The target is the Stress responsive A/B Barrel Domain from Proteinivoraceae.

Target sequence: MIKHVVMFKLEEPTEENLKGAKELILAMFGKIEGLNSLEVGINVVESPRAYDLVLISTHENLEALKNYATHPVHLPVVEHMRKICKSIVSVDFEIE

Starting minibinder sequence: GLHMSRKEARKAIRKIVEKNKSPMKAINKFFSLMYGASPENLRMAMEIFLELMKKKGMKMSPEEEDFMNRAMKLMLKGENLFI

Predicted structure:
Amino acid sequence: MIKHVVMFKLEEPTEENLKGAKELILAMFGKIEGLNSLEVGINVVESPRAYDLVLISTHENLEALKNYATHPVHLPVVEHMRKICKSIVSVDFEIE
Amino acid sequence: GLHMSRKEARKAIRKIVEKNKSPMKAINKFFSLMYGASPENLRMAMEIFLELMKKKGMKMSPEEEDFMNRAMKLMLKGENLFI
């Protein structure tokens, strides 16, 4: 199983923009085969190195993660997050 | 990364088009296959994909065509889709 962790830093991290991003991301769940879990968190601790929002998902395997990346349900999320973010970083790693 | 000769791409894409009756599934599988390809390799493969879709009589809806065009734009730019 693959765990996918993405951290987003928004150009304008308003409550409205953060809630909207969270809702958009969570709406993918149940619509992509091999996406086993999906979680979104909004940062509550301000610091110079803090990011604003985290996406945490699990995928059946690397093939499922690639299918998620190119999935039509996922594409609008990519487009939106790329538009509103000044930084996006990620880690993908194997778990049981 | 990924590089496919024209012959390799035609063989793989034929399998995608033959195995998937839904245009949307075929489009998704195509982009999954070509993830990480150079712009030149991706363009060559897209030509083959469209040719084989047409030969199979597989017609895309306006929504499916829009998805394909938007995904192509992102992948040609080399954008990281792992969001």

Every structure and binding outcome described here is a computed prediction, and none comes from measurement.

## Variant 1: M24->Y and E79->K

Mutating the binder with M24->Y and E79->K reduces predicted binding. In the starting design, binder M24 in helix 2 rests against target P72, and binder E79, in a loop near the C-terminus, forms a salt bridge with target R82. The variant cannot be placed reliably on the target, so its contacts are unknown. Repulsion between lysine and arginine is plausible, but the two mutations are not separated. The starting design remains the running best.

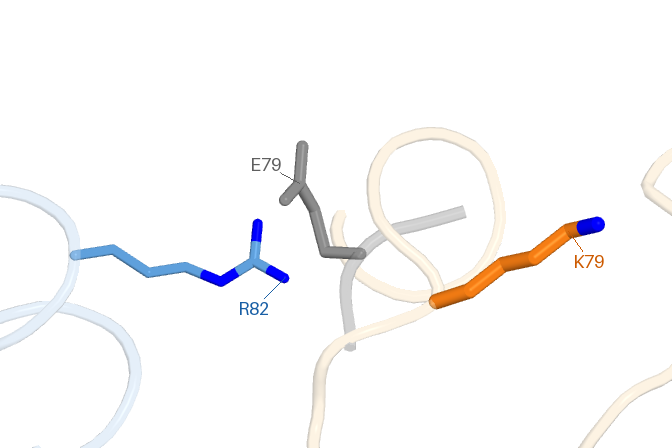
Binder E79->K beside target R82, with the old side chain in gray, the new one in orange and target residues in blue. The close-ups each come from a single predicted structure, whose polar contacts are dashed; only those that persist from model to model count as bonds in the text.

## Variant 2: M58->R

With M58->R, the design is expected to be a stronger binder. Neither methionine nor arginine at this binder loop position keeps a consistent contact with the target, so the contacts do not explain the gain. The variant becomes the running best.

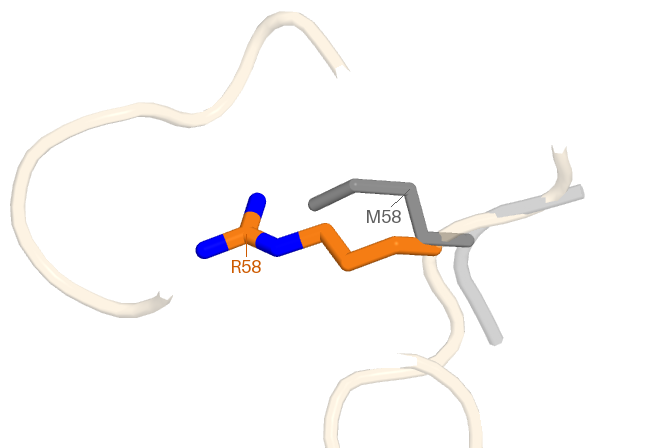
Binder M58->R, with no target residue near enough to be shown.

## Variant 3: E79->D

Binder E79->D reduces predicted binding and is not kept. Glutamate lies against target R82 and pairs with its charge, whereas aspartate, one methylene shorter, only grazes it. Negative charge alone appears insufficient without the length to reach the arginine.

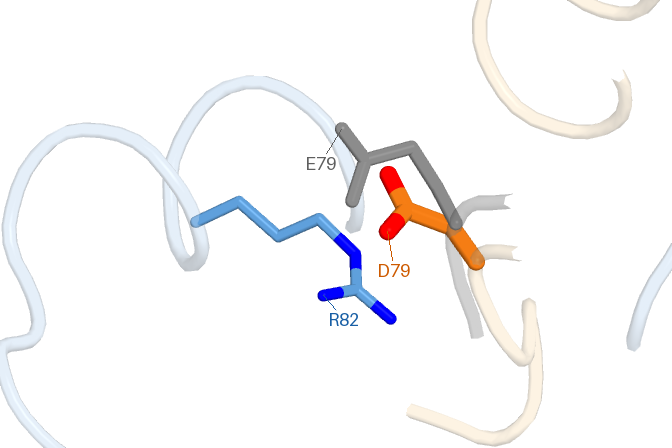
Binder E79->D next to target R82.

## Variant 4: F67->H and L81->Y

The variant carrying F67->H and L81->Y is expected to be a much weaker binder. Binder F67 in helix 4 covers target H71, P72 and L75; histidine retains only the P72 packing and hydrogen-bonds to the target T70 backbone. Binder L81 touches target A69, while tyrosine there finds no lasting partner. Binder N28 and F82 also lose contacts. Reduced nonpolar packing probably contributes, though neither mutation can be singled out, and both are dropped.

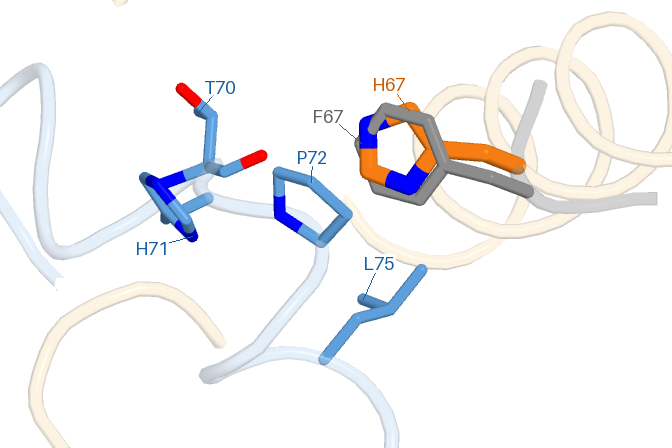
Binder F67->H with target T70, H71, P72 and L75.

## Variant 5: I83->W

Predicted binding is greatly reduced by I83->W. The binder's C-terminal isoleucine sits among target F8, V78, M81 and R82, with its backbone hydrogen-bonded to target Y68 and H74. Tryptophan reaches target V6 and I88 but gives up F8, M81 and the bond to Y68. The bulky indole seems unable to seat in this largely hydrophobic pocket as isoleucine does, and I83 is retained.

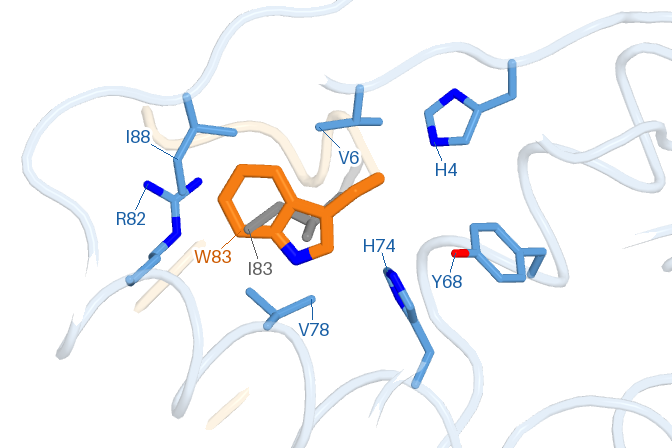
Binder I83->W among target V6, Y68, H74, V78, R82 and I88.

## Variant 6: F31->M and L81->M

Together, F31->M and L81->M leave predicted binding essentially unchanged. Binder position 31 meets target T70 with either side chain, while binder position 81 shifts from target A69 to T70. Binder L74 loses its contact with target L75. Flexible, nonpolar methionine appears to be a tolerable substitute at both sites, and the running best stays as it is.

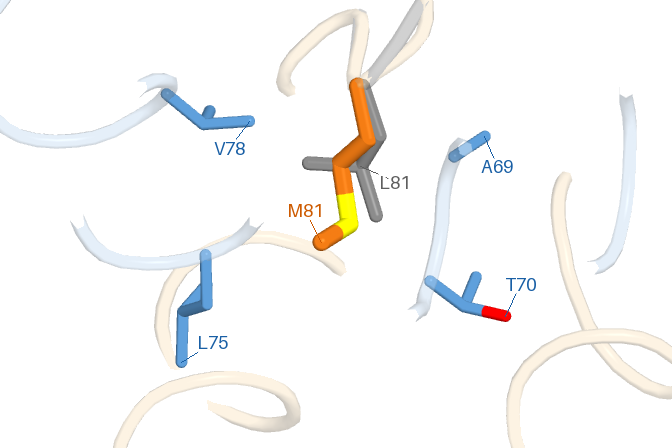
Binder L81->M with target A69, T70, L75 and V78.

## Variant 7: R70->Y

R70->Y is expected to give a weaker binder. Binder R70 in helix 4 lies along target L75 and forms a salt bridge with target E79. Tyrosine touches and hydrogen-bonds to both residues, and binder N80 and L81 gain contacts as well. These additions apparently fail to compensate for the lost charge pair, so arginine stays.

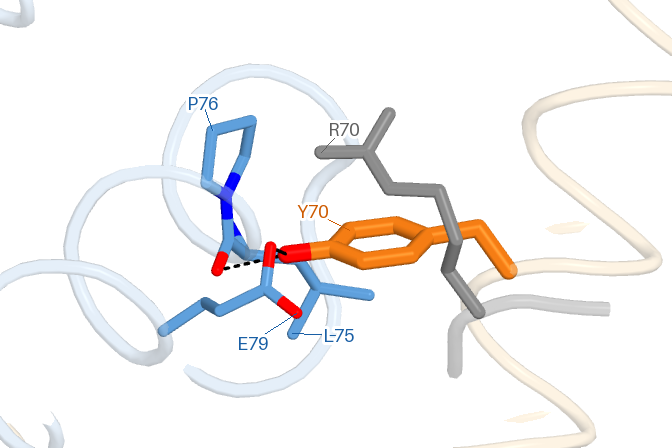
Binder R70->Y near target L75, P76 and E79.

## Variant 8: F67->N and A71->Y

Predicted binding is about the same after F67->N and A71->Y. Binder N67 keeps target P72 but releases H71 and L75. Binder Y71, replacing an alanine that hardly reaches target L75, lies against target T70, H71 and L75 and hydrogen-bonds to the backbone from A69 to H71. The tyrosine may restore what the smaller residue at 67 gives up, although neither is tested alone. Neither is carried forward.

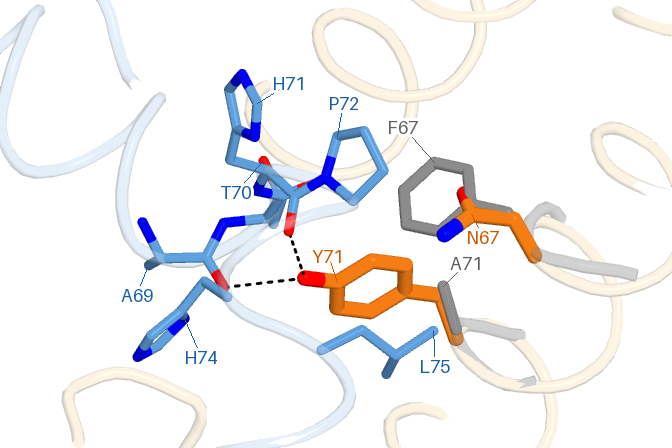
Binder A71->Y and F67->N with target A69, T70, H71, P72, H74 and L75.

## Variant 9: R70->M

R70->M reduces predicted binding, leaving the running best in place. Methionine preserves the packing against target L75 and adds target P76, but cannot form the salt bridge with target E79. As with tyrosine, this suggests that packing does not replace the charge interaction.

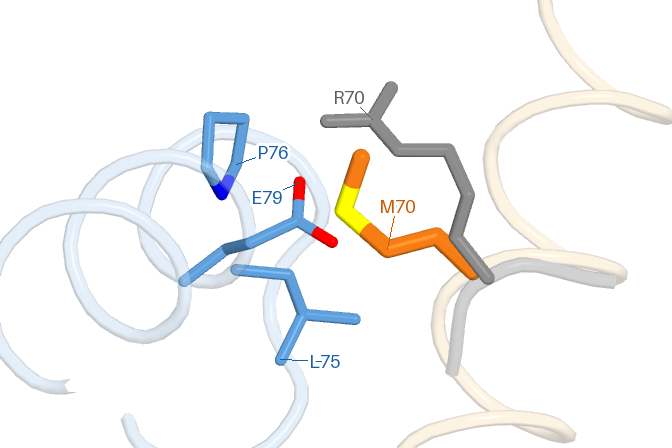
Binder R70->M alongside target L75, P76 and E79.

## Variant 10: F82->Q

The F82->Q variant is expected to be a weaker binder and is set aside. In the binder's terminal loop, F82 rests on target L65, K66 and A69. Glutamine leaves that patch and only brushes target H4, V6 and D92, while binder N28 and L74 lose packing elsewhere. A polar amide is probably a poor match for the mostly nonpolar surface that phenylalanine covers.

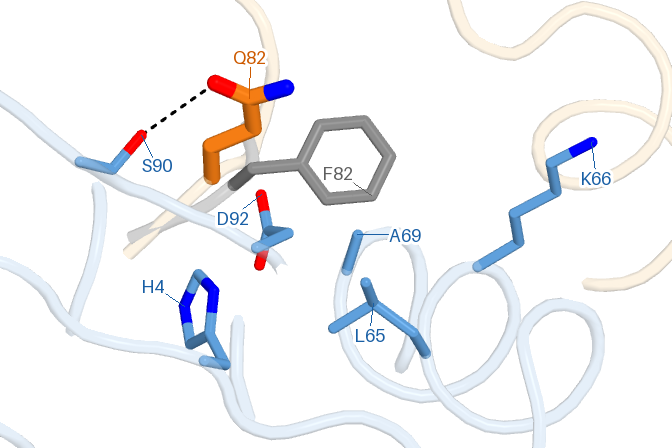
Binder F82->Q with target H4, L65, K66, A69 and D92.

## Variant 11: R70->K

With R70->K, predicted binding is reduced. Lysine conserves the positive charge but makes only marginal contact with target E79, losing both the salt bridge and the packing against target L75. Arginine's longer reach and broad guanidinium group seem to matter here, and binder R70 is kept.

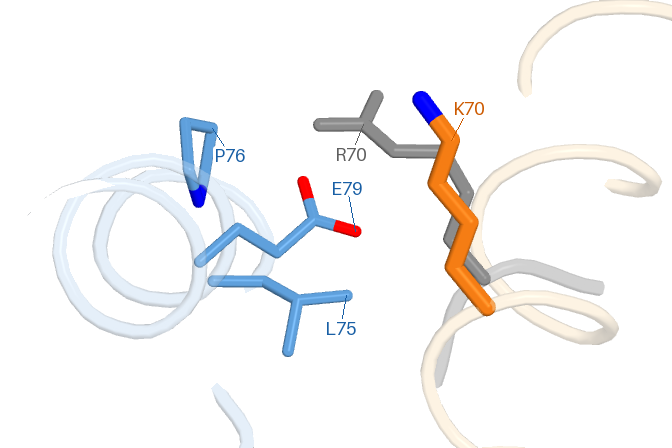
Binder R70->K beside target L75, P76 and E79.

## Variant 12: S32->D and L81->I

Combining S32->D with L81->I sharply reduces predicted binding. Binder S32 in helix 2 lies at the edge of contact with target K66, N67 and T70, and binder L81 meets target A69. No dependable model of the variant complex emerges. A carboxylate close to the target surface or a beta-branched loop residue could each be unfavorable, but the cause is unresolved, and both mutations are discarded.

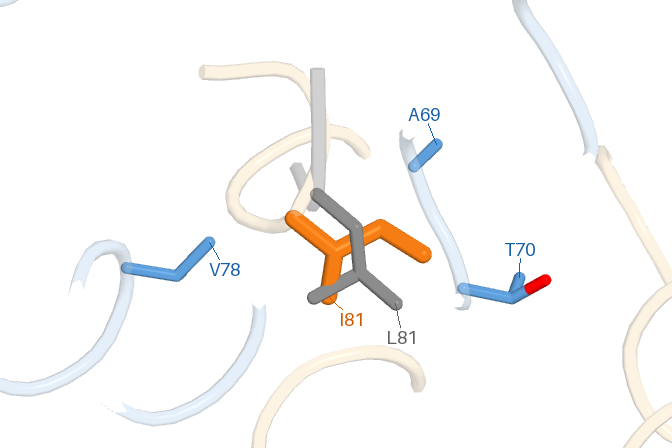
Binder L81->I near target A69, T70 and V78.

## Variant 13: S32->A and L74->K

The design with S32->A and L74->K is expected to be a stronger binder. Binder A32 settles against target K66, which serine only skims. Binder K74 preserves leucine's contact with target L75 and adds packing and a salt bridge with target E79. Lysine plausibly suits this site because its aliphatic stem can lie on the leucine while its amine meets the acid. Binder N28 also gains contact with target H71. The credit cannot be divided, and both mutations enter the running best.

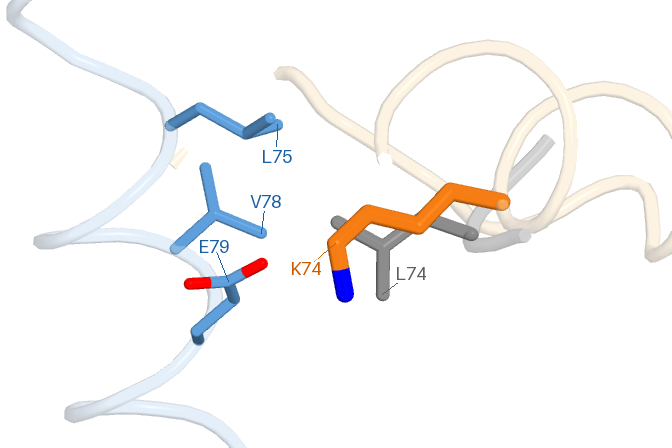
Binder L74->K with target L75, V78 and E79.

## Variant 14: F67->Y

F67->Y improves predicted binding and is carried forward. Tyrosine stays against target P72 and L75 and trades packing on target H71 for a hydrogen bond to the target T70 backbone. Binder N28 gains contacts with target N67 while leaving P72, and binder R70 and K74 lose packing against target L75. Histidine also bonds to that backbone in variant 4, so the benefit may lie in combining the bond with a larger aromatic ring.

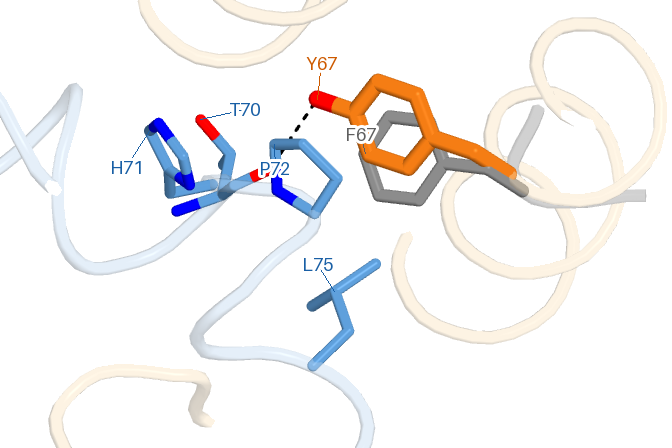
Binder F67->Y beside target T70, H71, P72 and L75.

## Variant 15: K25->E

Predicted binding is greatly reduced with K25->E, which is not adopted. Binder K25 in helix 2 makes only glancing contact with target E33, and the variant has no well-defined position on the target. Repulsion between the new glutamate and target E33 is a possible reason, but there are no reliable new contacts to confirm it.

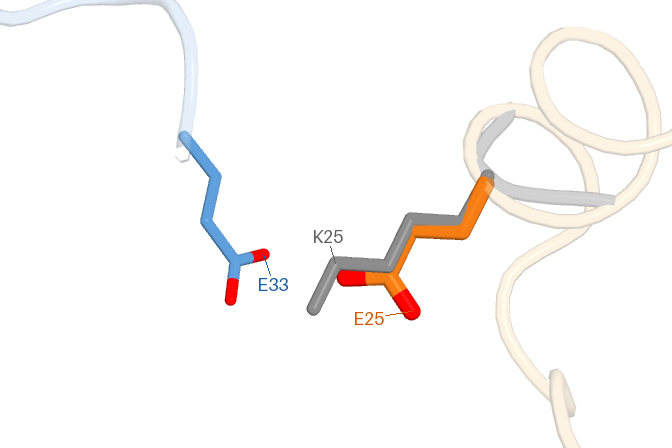
Binder K25->E near target E33, with the variant superimposed on the earlier design's pose.

## Variant 16: E79->Q

With binder E79->Q, the design is expected to be a much weaker binder. The glutamate forms a salt bridge with target R82, and with glutamine the complex is no longer modelled with confidence. Glutamine has similar length but no charge, whereas aspartate has the charge but less length. The two results suggest that both properties are needed, and the glutamate remains.

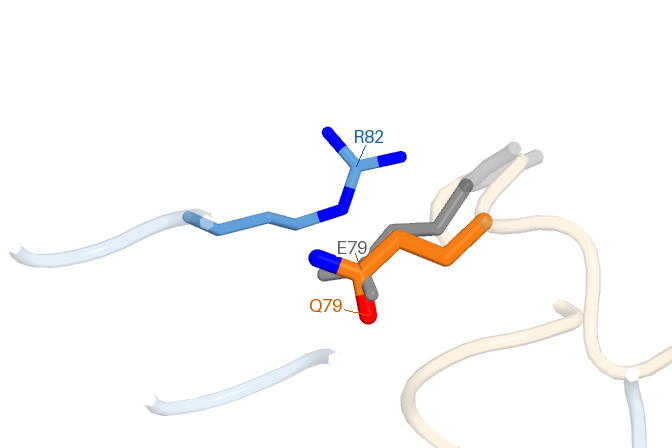
Binder E79->Q and target R82, with the variant overlaid on the earlier design's pose.

## Variant 17: A71->V and F82->L

Predicted binding is improved by A71->V together with F82->L. Binder V71 packs against target L75, which alanine scarcely reaches, while binder Y67 loses that contact. Binder L82 keeps target L65 and A69 but releases K66. Binder N28 gains hydrogen bonds to target N67 and the T70 backbone, plus contact with P72. Valine may fill a small gap while leucine preserves the nonpolar cover that glutamine lacks, but their effects are not isolated. Both join the running best.

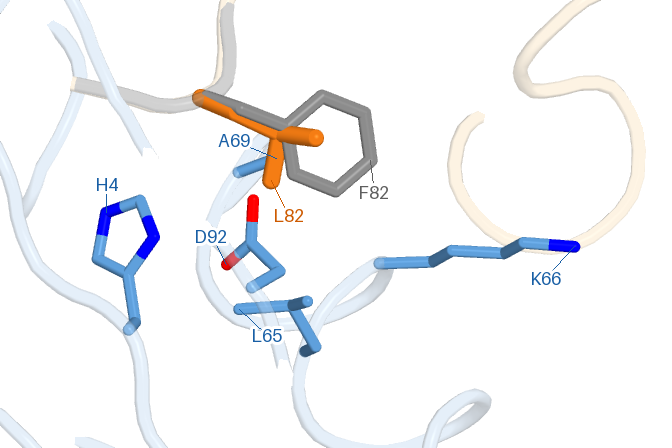
Binder F82->L among target H4, L65, K66, A69 and D92.

## Variant 18: K25->I

K25->I leaves predicted binding effectively unchanged, and the running best stands. Neither side chain at binder position 25 engages the target consistently. The lysine thus appears dispensable, suggesting that the penalty of K25->E comes from adding a negative charge more than from removing a positive one.

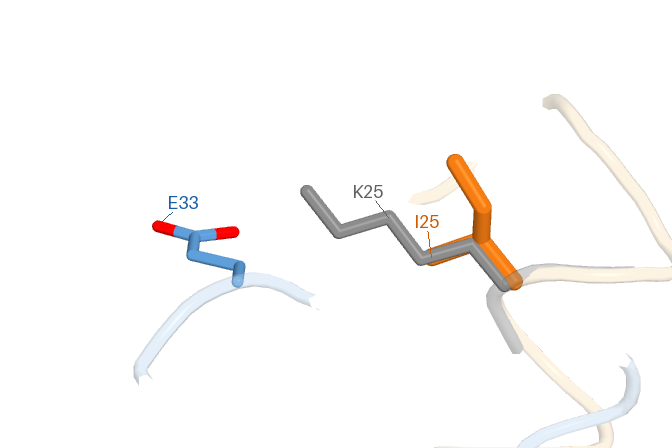
Binder K25->I shown with target E33.

## Variant 19: R70->H

The R70->H variant is expected to be a weaker binder and is not kept. Histidine hydrogen-bonds to target E79 but loses arginine's salt bridge and its contact with target L75. Binder N28 also loses interactions with target N67, T70 and P72. A short, mostly neutral side chain appears unable to reproduce arginine's combination of reach and charge.

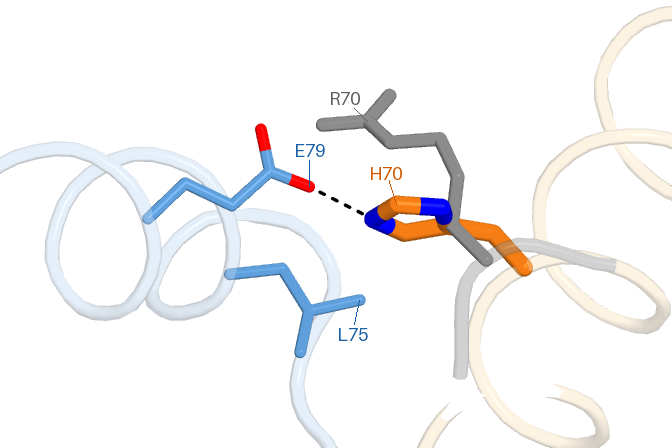
Binder R70->H next to target L75 and E79.

## The overall best design

The best design is variant 17, which carries S32->A, M58->R, F67->Y, A71->V, L74->K and F82->L. It is expected to be a much stronger binder than the starting design, and its interface is modelled with confidence.

Final sequence: GLHMSRKEARKAIRKIVEKNKSPMKAINKFFALMYGASPENLRMAMEIFLELMKKKGRKMSPEEEDYMNRVMKKMLKGENLLI

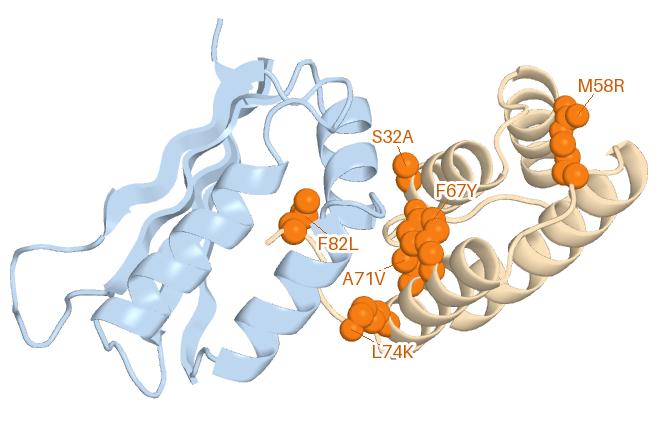
The whole final complex, with the target in pale blue, the binder in pale orange and side chains that differ from the start as orange spheres.

The predictions favor a binder that covers the target's surface from L65 to R82 with well-fitted nonpolar groups and matched charges. In the binder's terminal loop, they favor isoleucine at 83 for the pocket around target F8, V78 and M81, hydrophobic residues such as leucine at 81 and 82 near target A69, and glutamate at 79 opposite target R82. In helix 4, they favor arginine at 70 opposite target E79 and tyrosine at 67 against target P72 and the T70 backbone. Binder V71, K74, A32 and L82 are also favored, each as part of a paired change. In helix 2, binder N28 hydrogen-bonds to target N67 and T70, with binder M24 and F31 packing nearby, although N28 itself is never varied.

The predictions disfavor shortening or neutralizing binder E79, replacing binder R70 even with lysine, and placing tryptophan at binder position 83, glutamine at 82 or glutamate at 25. In these models, extra contacts do not make up for a lost salt bridge or a poorly fitted pocket.